Student: The target is a lipoate–protein ligase from Chloroflexota, or possibly one domain of it: MKTATLTRKIPGGKLVRLDLTYSDHIESAKITGDFFLHPEDTLEALVAVIQGTALPINPTALTAKLEQVLADNNAQLIGASPADLVAILQEALT

The starting binder is a nanobody, numbered sequentially along its chain: QVQLVESGGGLVQPGGSLRLSCAASGIDFRSSSMGWYRQAPGKQRELVARSMDDGITFYADSVKGRFTISRDNDKSTVYLQMNSLKPEDTAVYYCNIRYFYYDTGELYKSWGQGTQVTVSS

Structure prediction before any mutation:
Amino acid sequence: MKTATLTRKIPGGKLVRLDLTYSDHIESAKITGDFFLHPEDTLEALVAVIQGTALPINPTALTAKLEQVLADNNAQLIGASPADLVAILQEALT
Amino acid sequence: QVQLVESGGGLVQPGGSLRLSCAASGIDFRSSSMGWYRQAPGKQRELVARSMDDGITFYADSVKGRFTISRDNDKSTVYLQMNSLKPEDTAVYYCNIRYFYYDTGELYKSWGQGTQVTVSS
Repeated sequence: MKTATLTRKIPGGKLVRLDLTYSDHIESAKITGDFFLHPEDTLEALVAVIQGTALPINPTALTAKLEQVLADNNAQLIGASPADLVAILQEALT
Repeated sequence: QVQLVESGGGLVQPGGSLRLSCAASGIDFRSSSMGWYRQAPGKQRELVARSMDDGITFYADSVKGRFTISRDNDKSTVYLQMNSLKPEDTAVYYCNIRYFYYDTGELYKSWGQGTQVTVSS
């Protein structure tokens, strides 16, 4: 069981912090920062998609899943994008 | 202790205007994200507008072009100018503050008490 913490400033955006535990898959994930997500409970749905993802991640597929979560929840994510989240996630796992 | 005090609600006729104010204290207002939400009877609270500390703003589609969020950092106050009011805008309007402590990763959130806006003939 490994842990990773990474904080990134999104160019033109906000800070995003990831706190992860992982093995051959992502065991737990926490996403925080000064980005804005509405409805706020959409964050649980994003985390649920990330948790249980097998490593190595497929960045394109994971981004598409997170985009679908936003669409399904009629959600607005301001200051970061699903692609930004996945890029930070991949960096933290490297 | 953070305090948010809303004012400026009231009764107006359709087509009228109101300006809501929310004065904040006990927090670094300049670095805070400020938002206005509303809740009509029997409905869930919805985001109306948000002003991020770096000047990014957001508006719900239903209010774009009619409502303007602004802030006065010197007075630690956020405003919502509401023009061309419709009966559908009738709700309790709530001020919201968010502040991210990047050294700890904590996100602070708080709400005001709400101010009633009623748009009726």

Where do they meet?

Tutor: Mostly along the target's strands. The binder's Leu47, Arg50, Met52 and Arg98 surround target Phe36, while its Phe100 lies across a patch formed by Leu15, Thr32, Gly33 and Asp34. Binder Asp53 and Asp54 form salt bridges with target Lys14, as binder Arg98 and Lys109 do with target Glu40. All structures and binding effects here are computed estimates, untested by experiment.

Student: Each trial swaps binder residues in the working design, the best so far. Should asparagine in place of Phe100, with arginine in place of Lys109, count as a gain in binding?

Tutor: No, a large loss is predicted, and the variant cannot be placed reliably. Arginine keeps the charge facing target Glu40, but asparagine lacks the ring that covers the Leu15 patch. Either CDR3 swap could contribute.

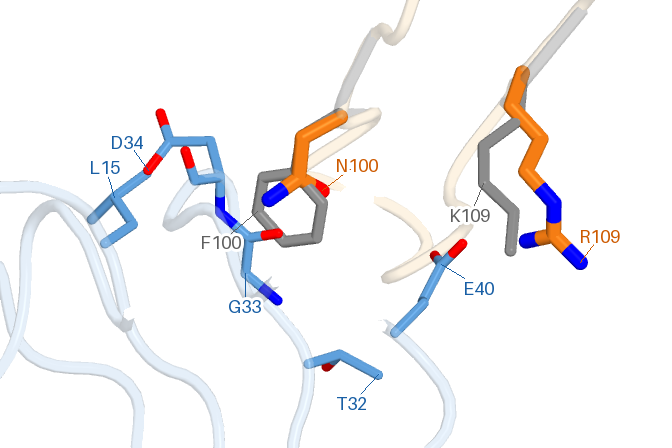
Asn100 and Arg109, laid onto the earlier pose near target Leu15, Asp34 and Glu40, with old side chains gray, new ones orange and target residues blue. These views use one predicted model apiece and draw its polar contacts as dashes; some don't hold up in repeat predictions, and the text doesn't count them.

Student: What is your estimate for lysine in place of Arg50 and methionine in place of Phe58?

Tutor: Binding weakens, by this estimate, and the pose becomes uncertain. In CDR2, Arg50 touches target Phe36, and Phe58 rests against target Gln76 and Ile78. Two flexible replacements may fit those surfaces less well.

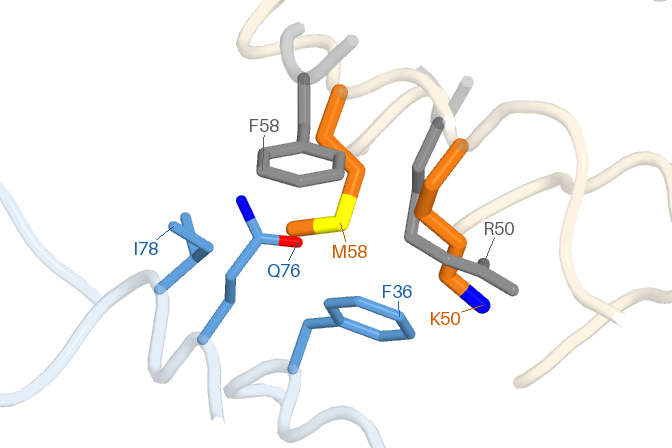
Lys50 and Met58 with target Phe36, Gln76 and Ile78.

Student: Does binding survive glutamate in place of Met52 and asparagine in place of Lys109?

Tutor: No, it is predicted to weaken sharply, with no dependable pose. Met52 lies against target Lys14 and Phe36, where a charge may be awkward to bury, and asparagine cannot replace the salt bridge to Glu40.

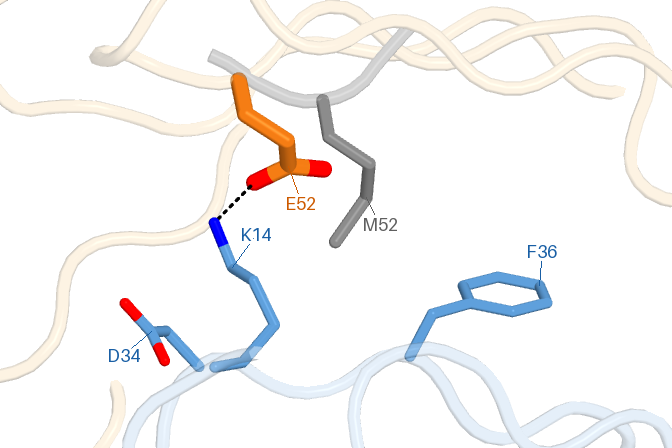
Glu52 with target Lys14, Asp34 and Phe36.

Student: Imagine valine in place of Phe100 and serine in place of Gly105. How would affinity compare?

Tutor: Predicted affinity is far lower, and the placement is unresolved. Valine is hydrophobic but probably too short to span the ring's patch. Gly105, also in CDR3, only grazes target Arg17 and Thr32, and serine's effect there cannot be separated out.

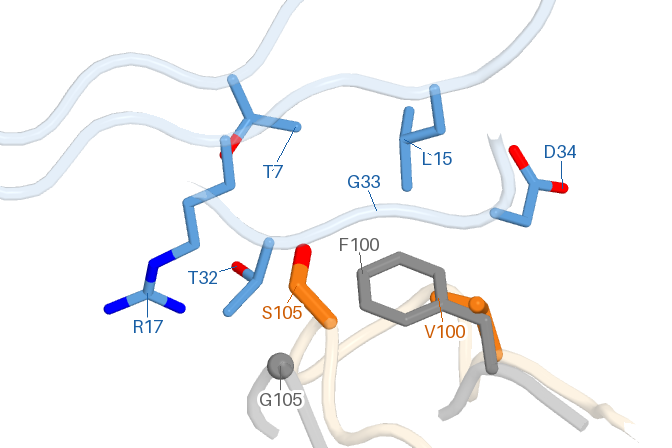
Val100 and Ser105 near target Leu15, Arg17, Thr32 and Asp34.

Student: Is a variant with tyrosine in place of Arg50 and histidine in place of Phe100 worse at binding?

Tutor: Yes, worse by prediction, with no trustworthy pose. Tyrosine might crowd target Phe36, or histidine's smaller, more polar ring might cover the Leu15 patch poorly.

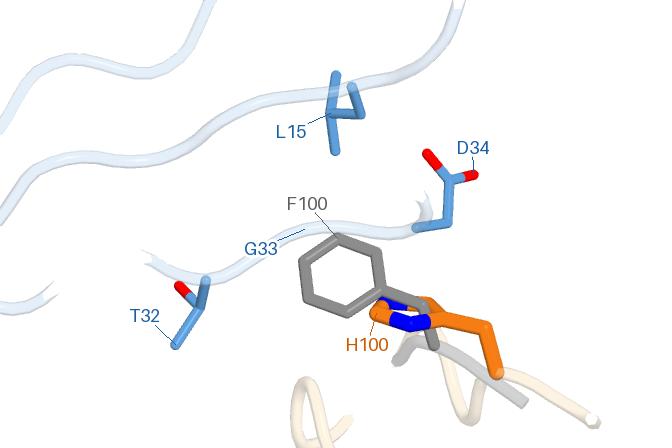
His100 with target Leu15, Thr32, Gly33 and Asp34.

Student: True or false: tyrosine in place of Phe100, with glutamine in place of Gly105, would outperform the working design.

Tutor: True, in the model, and both swaps carry forward. Tyr100 gives up target Leu15 but stays over Thr32, Gly33 and Asp34. Gln105 reaches target Arg17 and hydrogen-bonds to it, while binder Tyr102 gains a hydrogen bond to Asp34. These polar matches plausibly help, though the credit belongs to the pair.

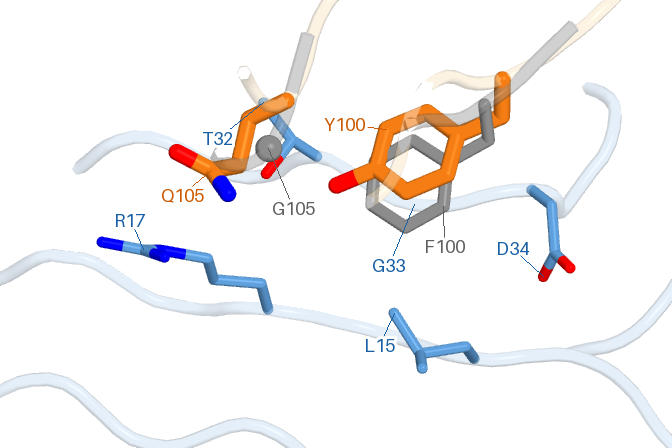
Tyr100 and Gln105 near target Arg17, Thr32, Gly33 and Asp34.

Student: Do tyrosine in place of Asp54 and leucine in place of Lys109 make a gain-of-binding variant?

Tutor: No, predicted binding falls steeply and the pose is in doubt. Both swaps remove a salt-bridging charge, which may leave target Lys14 and Glu40 less well compensated.

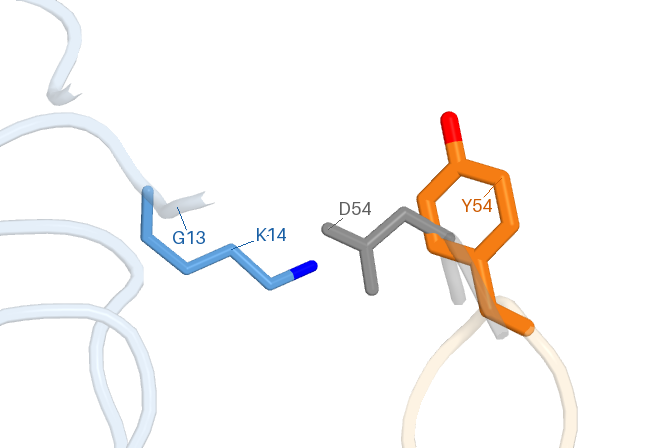
Tyr54 with target Gly13 and Lys14.

Student: Does asparagine in place of Asp53 strengthen, weaken or preserve binding?

Tutor: It preserves it, by this estimate. The salt bridge with target Lys14 becomes a hydrogen bond, perhaps enough while Asp54 still supplies a charge. The working design keeps Asp53.

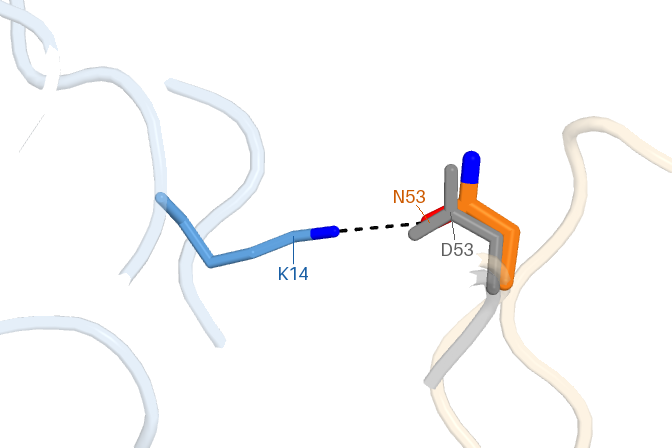
Asn53 with target Lys14.

Student: Does binding come through intact with phenylalanine in place of Tyr100 and glutamate in place of Lys109?

Tutor: No, it weakens in the prediction. The ring regains target Leu15 but leaves Thr32, and Glu109 loses contact, as might be expected opposite the like-charged Glu40. Other contacts shift, including a new hydrogen bond from binder Tyr37 to Glu40, but apparently do not compensate.

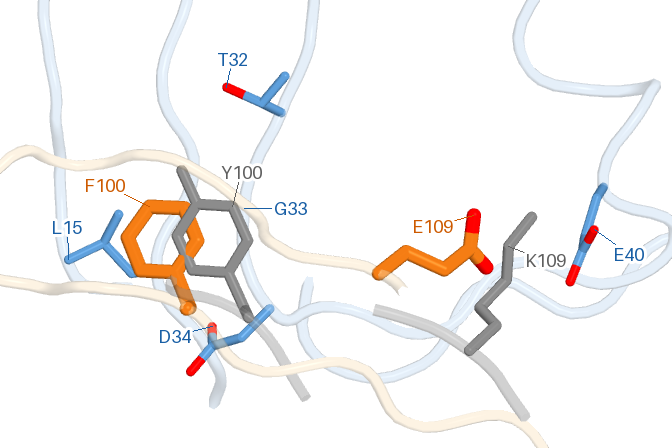
Phe100 and Glu109 near target Leu15, Thr32, Asp34 and Glu40.

Student: Picture leucine in place of Asp54 and tryptophan in place of Tyr102. What happens to affinity?

Tutor: Computed affinity is much lower. Leu54 makes no lasting contact, so its salt bridge with target Lys14 is gone. Trp102 keeps target Leu15 and reaches Thr7, but loses the hydrogen bond to Asp34. Extra hydrophobic surface seems a poor trade for those polar links.

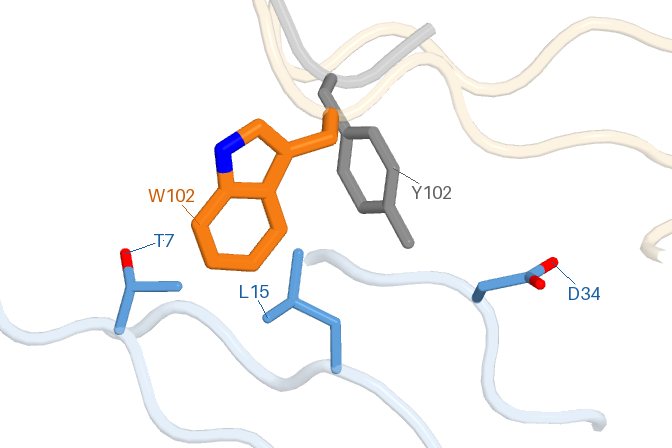
Trp102 with target Thr7, Leu15 and Asp34.

Student: Does the binder do worse with threonine in place of Tyr100 and arginine in place of Lys109?

Tutor: Yes, far worse by prediction, without a reliable placement. Threonine has a hydroxyl but no ring to lay over target Thr32, Gly33 and Asp34. Arginine again accompanies a ring's removal, so its own effect near Glu40 stays unknown.

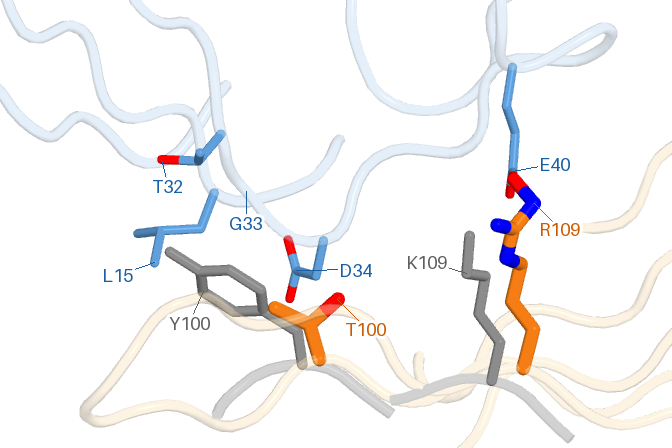
Thr100 and Arg109 near target Thr32, Gly33, Asp34 and Glu40.

Student: True or false: tryptophan in place of Tyr100 would beat the working design.

Tutor: False, it is expected to underperform. The larger ring adds target Leu15 and Arg17, and binder Gln105 gains a hydrogen bond to Thr7, yet Tyr102 loses its bond to Asp34. The bulk may disturb the loop's fit despite touching more.

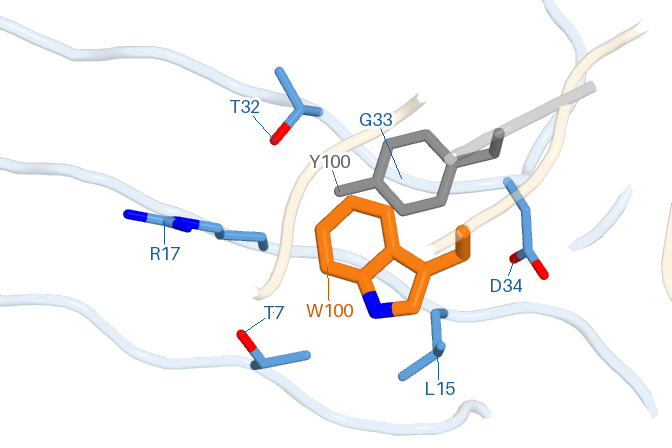
Trp100 near target Leu15, Arg17, Thr32 and Asp34.

Student: Is phenylalanine in place of Arg50 a gain for binding?

Tutor: No, the predicted effect is neutral, so it is not adopted. Both side chains touch target Phe36, suggesting that the positive charge is dispensable.

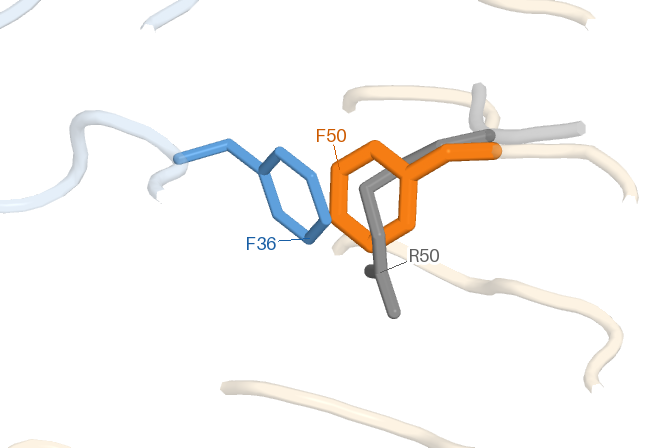
Phe50 with target Phe36.

Student: What is your best estimate for valine in place of Arg50?

Tutor: Binding strengthens, by this estimate, and Val50 joins the working design. It too touches target Phe36, so the contacts alone do not explain the gain. Since phenylalanine only ties, compactness may matter as well as hydrophobicity.

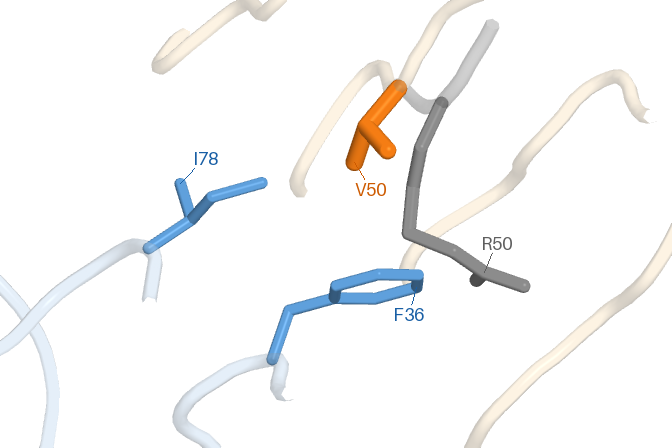
Val50 with target Phe36 and Ile78.

Student: Does binding survive threonine in place of Ser33 and arginine in place of Tyr99?

Tutor: Yes, and it is predicted to improve, so both are kept. Thr33, in CDR1, brushes target Phe36, where serine has no stable contact. Position 99, in CDR3, stays clear of the target, but neighboring Arg98 gains a hydrogen bond to the backbone of target Leu37. The benefit may be indirect, and neither swap can claim it alone.

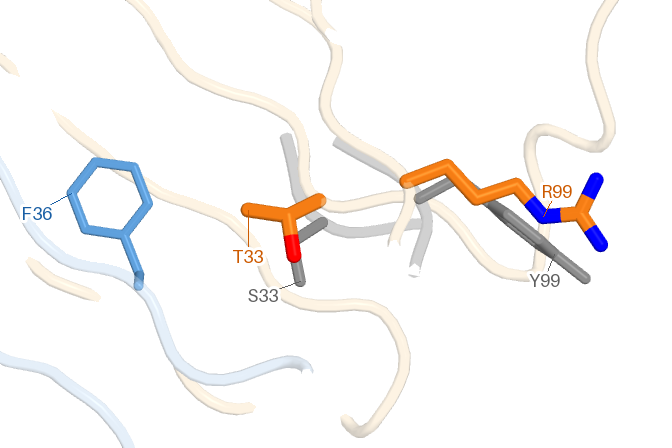
Thr33 and Arg99 with target Phe36.

Student: Imagine changing only one thing now, phenylalanine in place of Tyr100. How would affinity compare?

Tutor: Predicted affinity is lower. In this working design, Tyr100 hydrogen-bonds to target Thr32. Phenylalanine covers the same residues but loses that bond, and binder Gln105 slips off Thr32. This isolates the hydroxyl as useful.

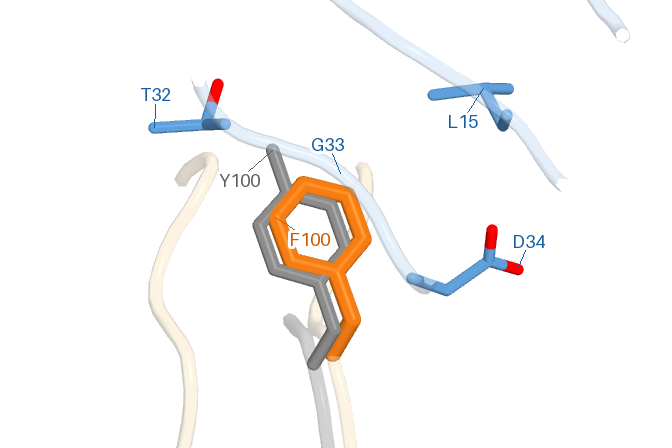
Phe100 with target Leu15, Thr32, Gly33 and Asp34.

Student: Which design is best overall?

Tutor: The one carrying Thr33, Val50, Arg99, Tyr100 and Gln105, with a confidently modeled interface and far better predicted binding than the start: QVQLVESGGGLVQPGGSLRLSCAASGIDFRSSTMGWYRQAPGKQRELVAVSMDDGITFYADSVKGRFTISRDNDKSTVYLQMNSLKPEDTAVYYCNIRRYYYDTQELYKSWGQGTQVTVSS

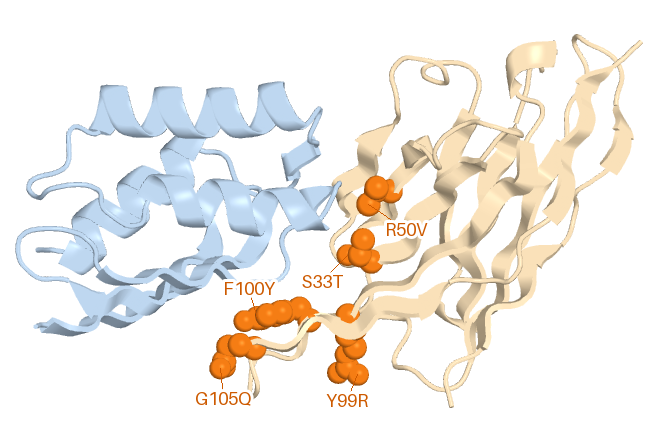
The final complex, target pale blue and binder pale orange, with side chains that differ from the start as orange spheres.

Student: So what does this target want from a binder?

Tutor: The predictions favor tyrosine at binder position 100, its ring over target Thr32, Gly33 and Asp34 and its hydroxyl bonded to Thr32. Alongside it, Tyr102 bonds to target Asp34 and Gln105 meets Arg17. Around target Phe36, they favor compact, nonpolar Val50 among the binder's Leu47, Met52 and Arg98, with Phe58 against target Gln76 and Ile78.

They also favor keeping binder Asp54 opposite Lys14 and Lys109 opposite Glu40, although that evidence comes from paired swaps. Position 53 tolerates neutral asparagine. The things to avoid are shrinking or enlarging the ring at 100, dropping its hydroxyl, and trading matched charges or hydrogen bonds for hydrophobic bulk.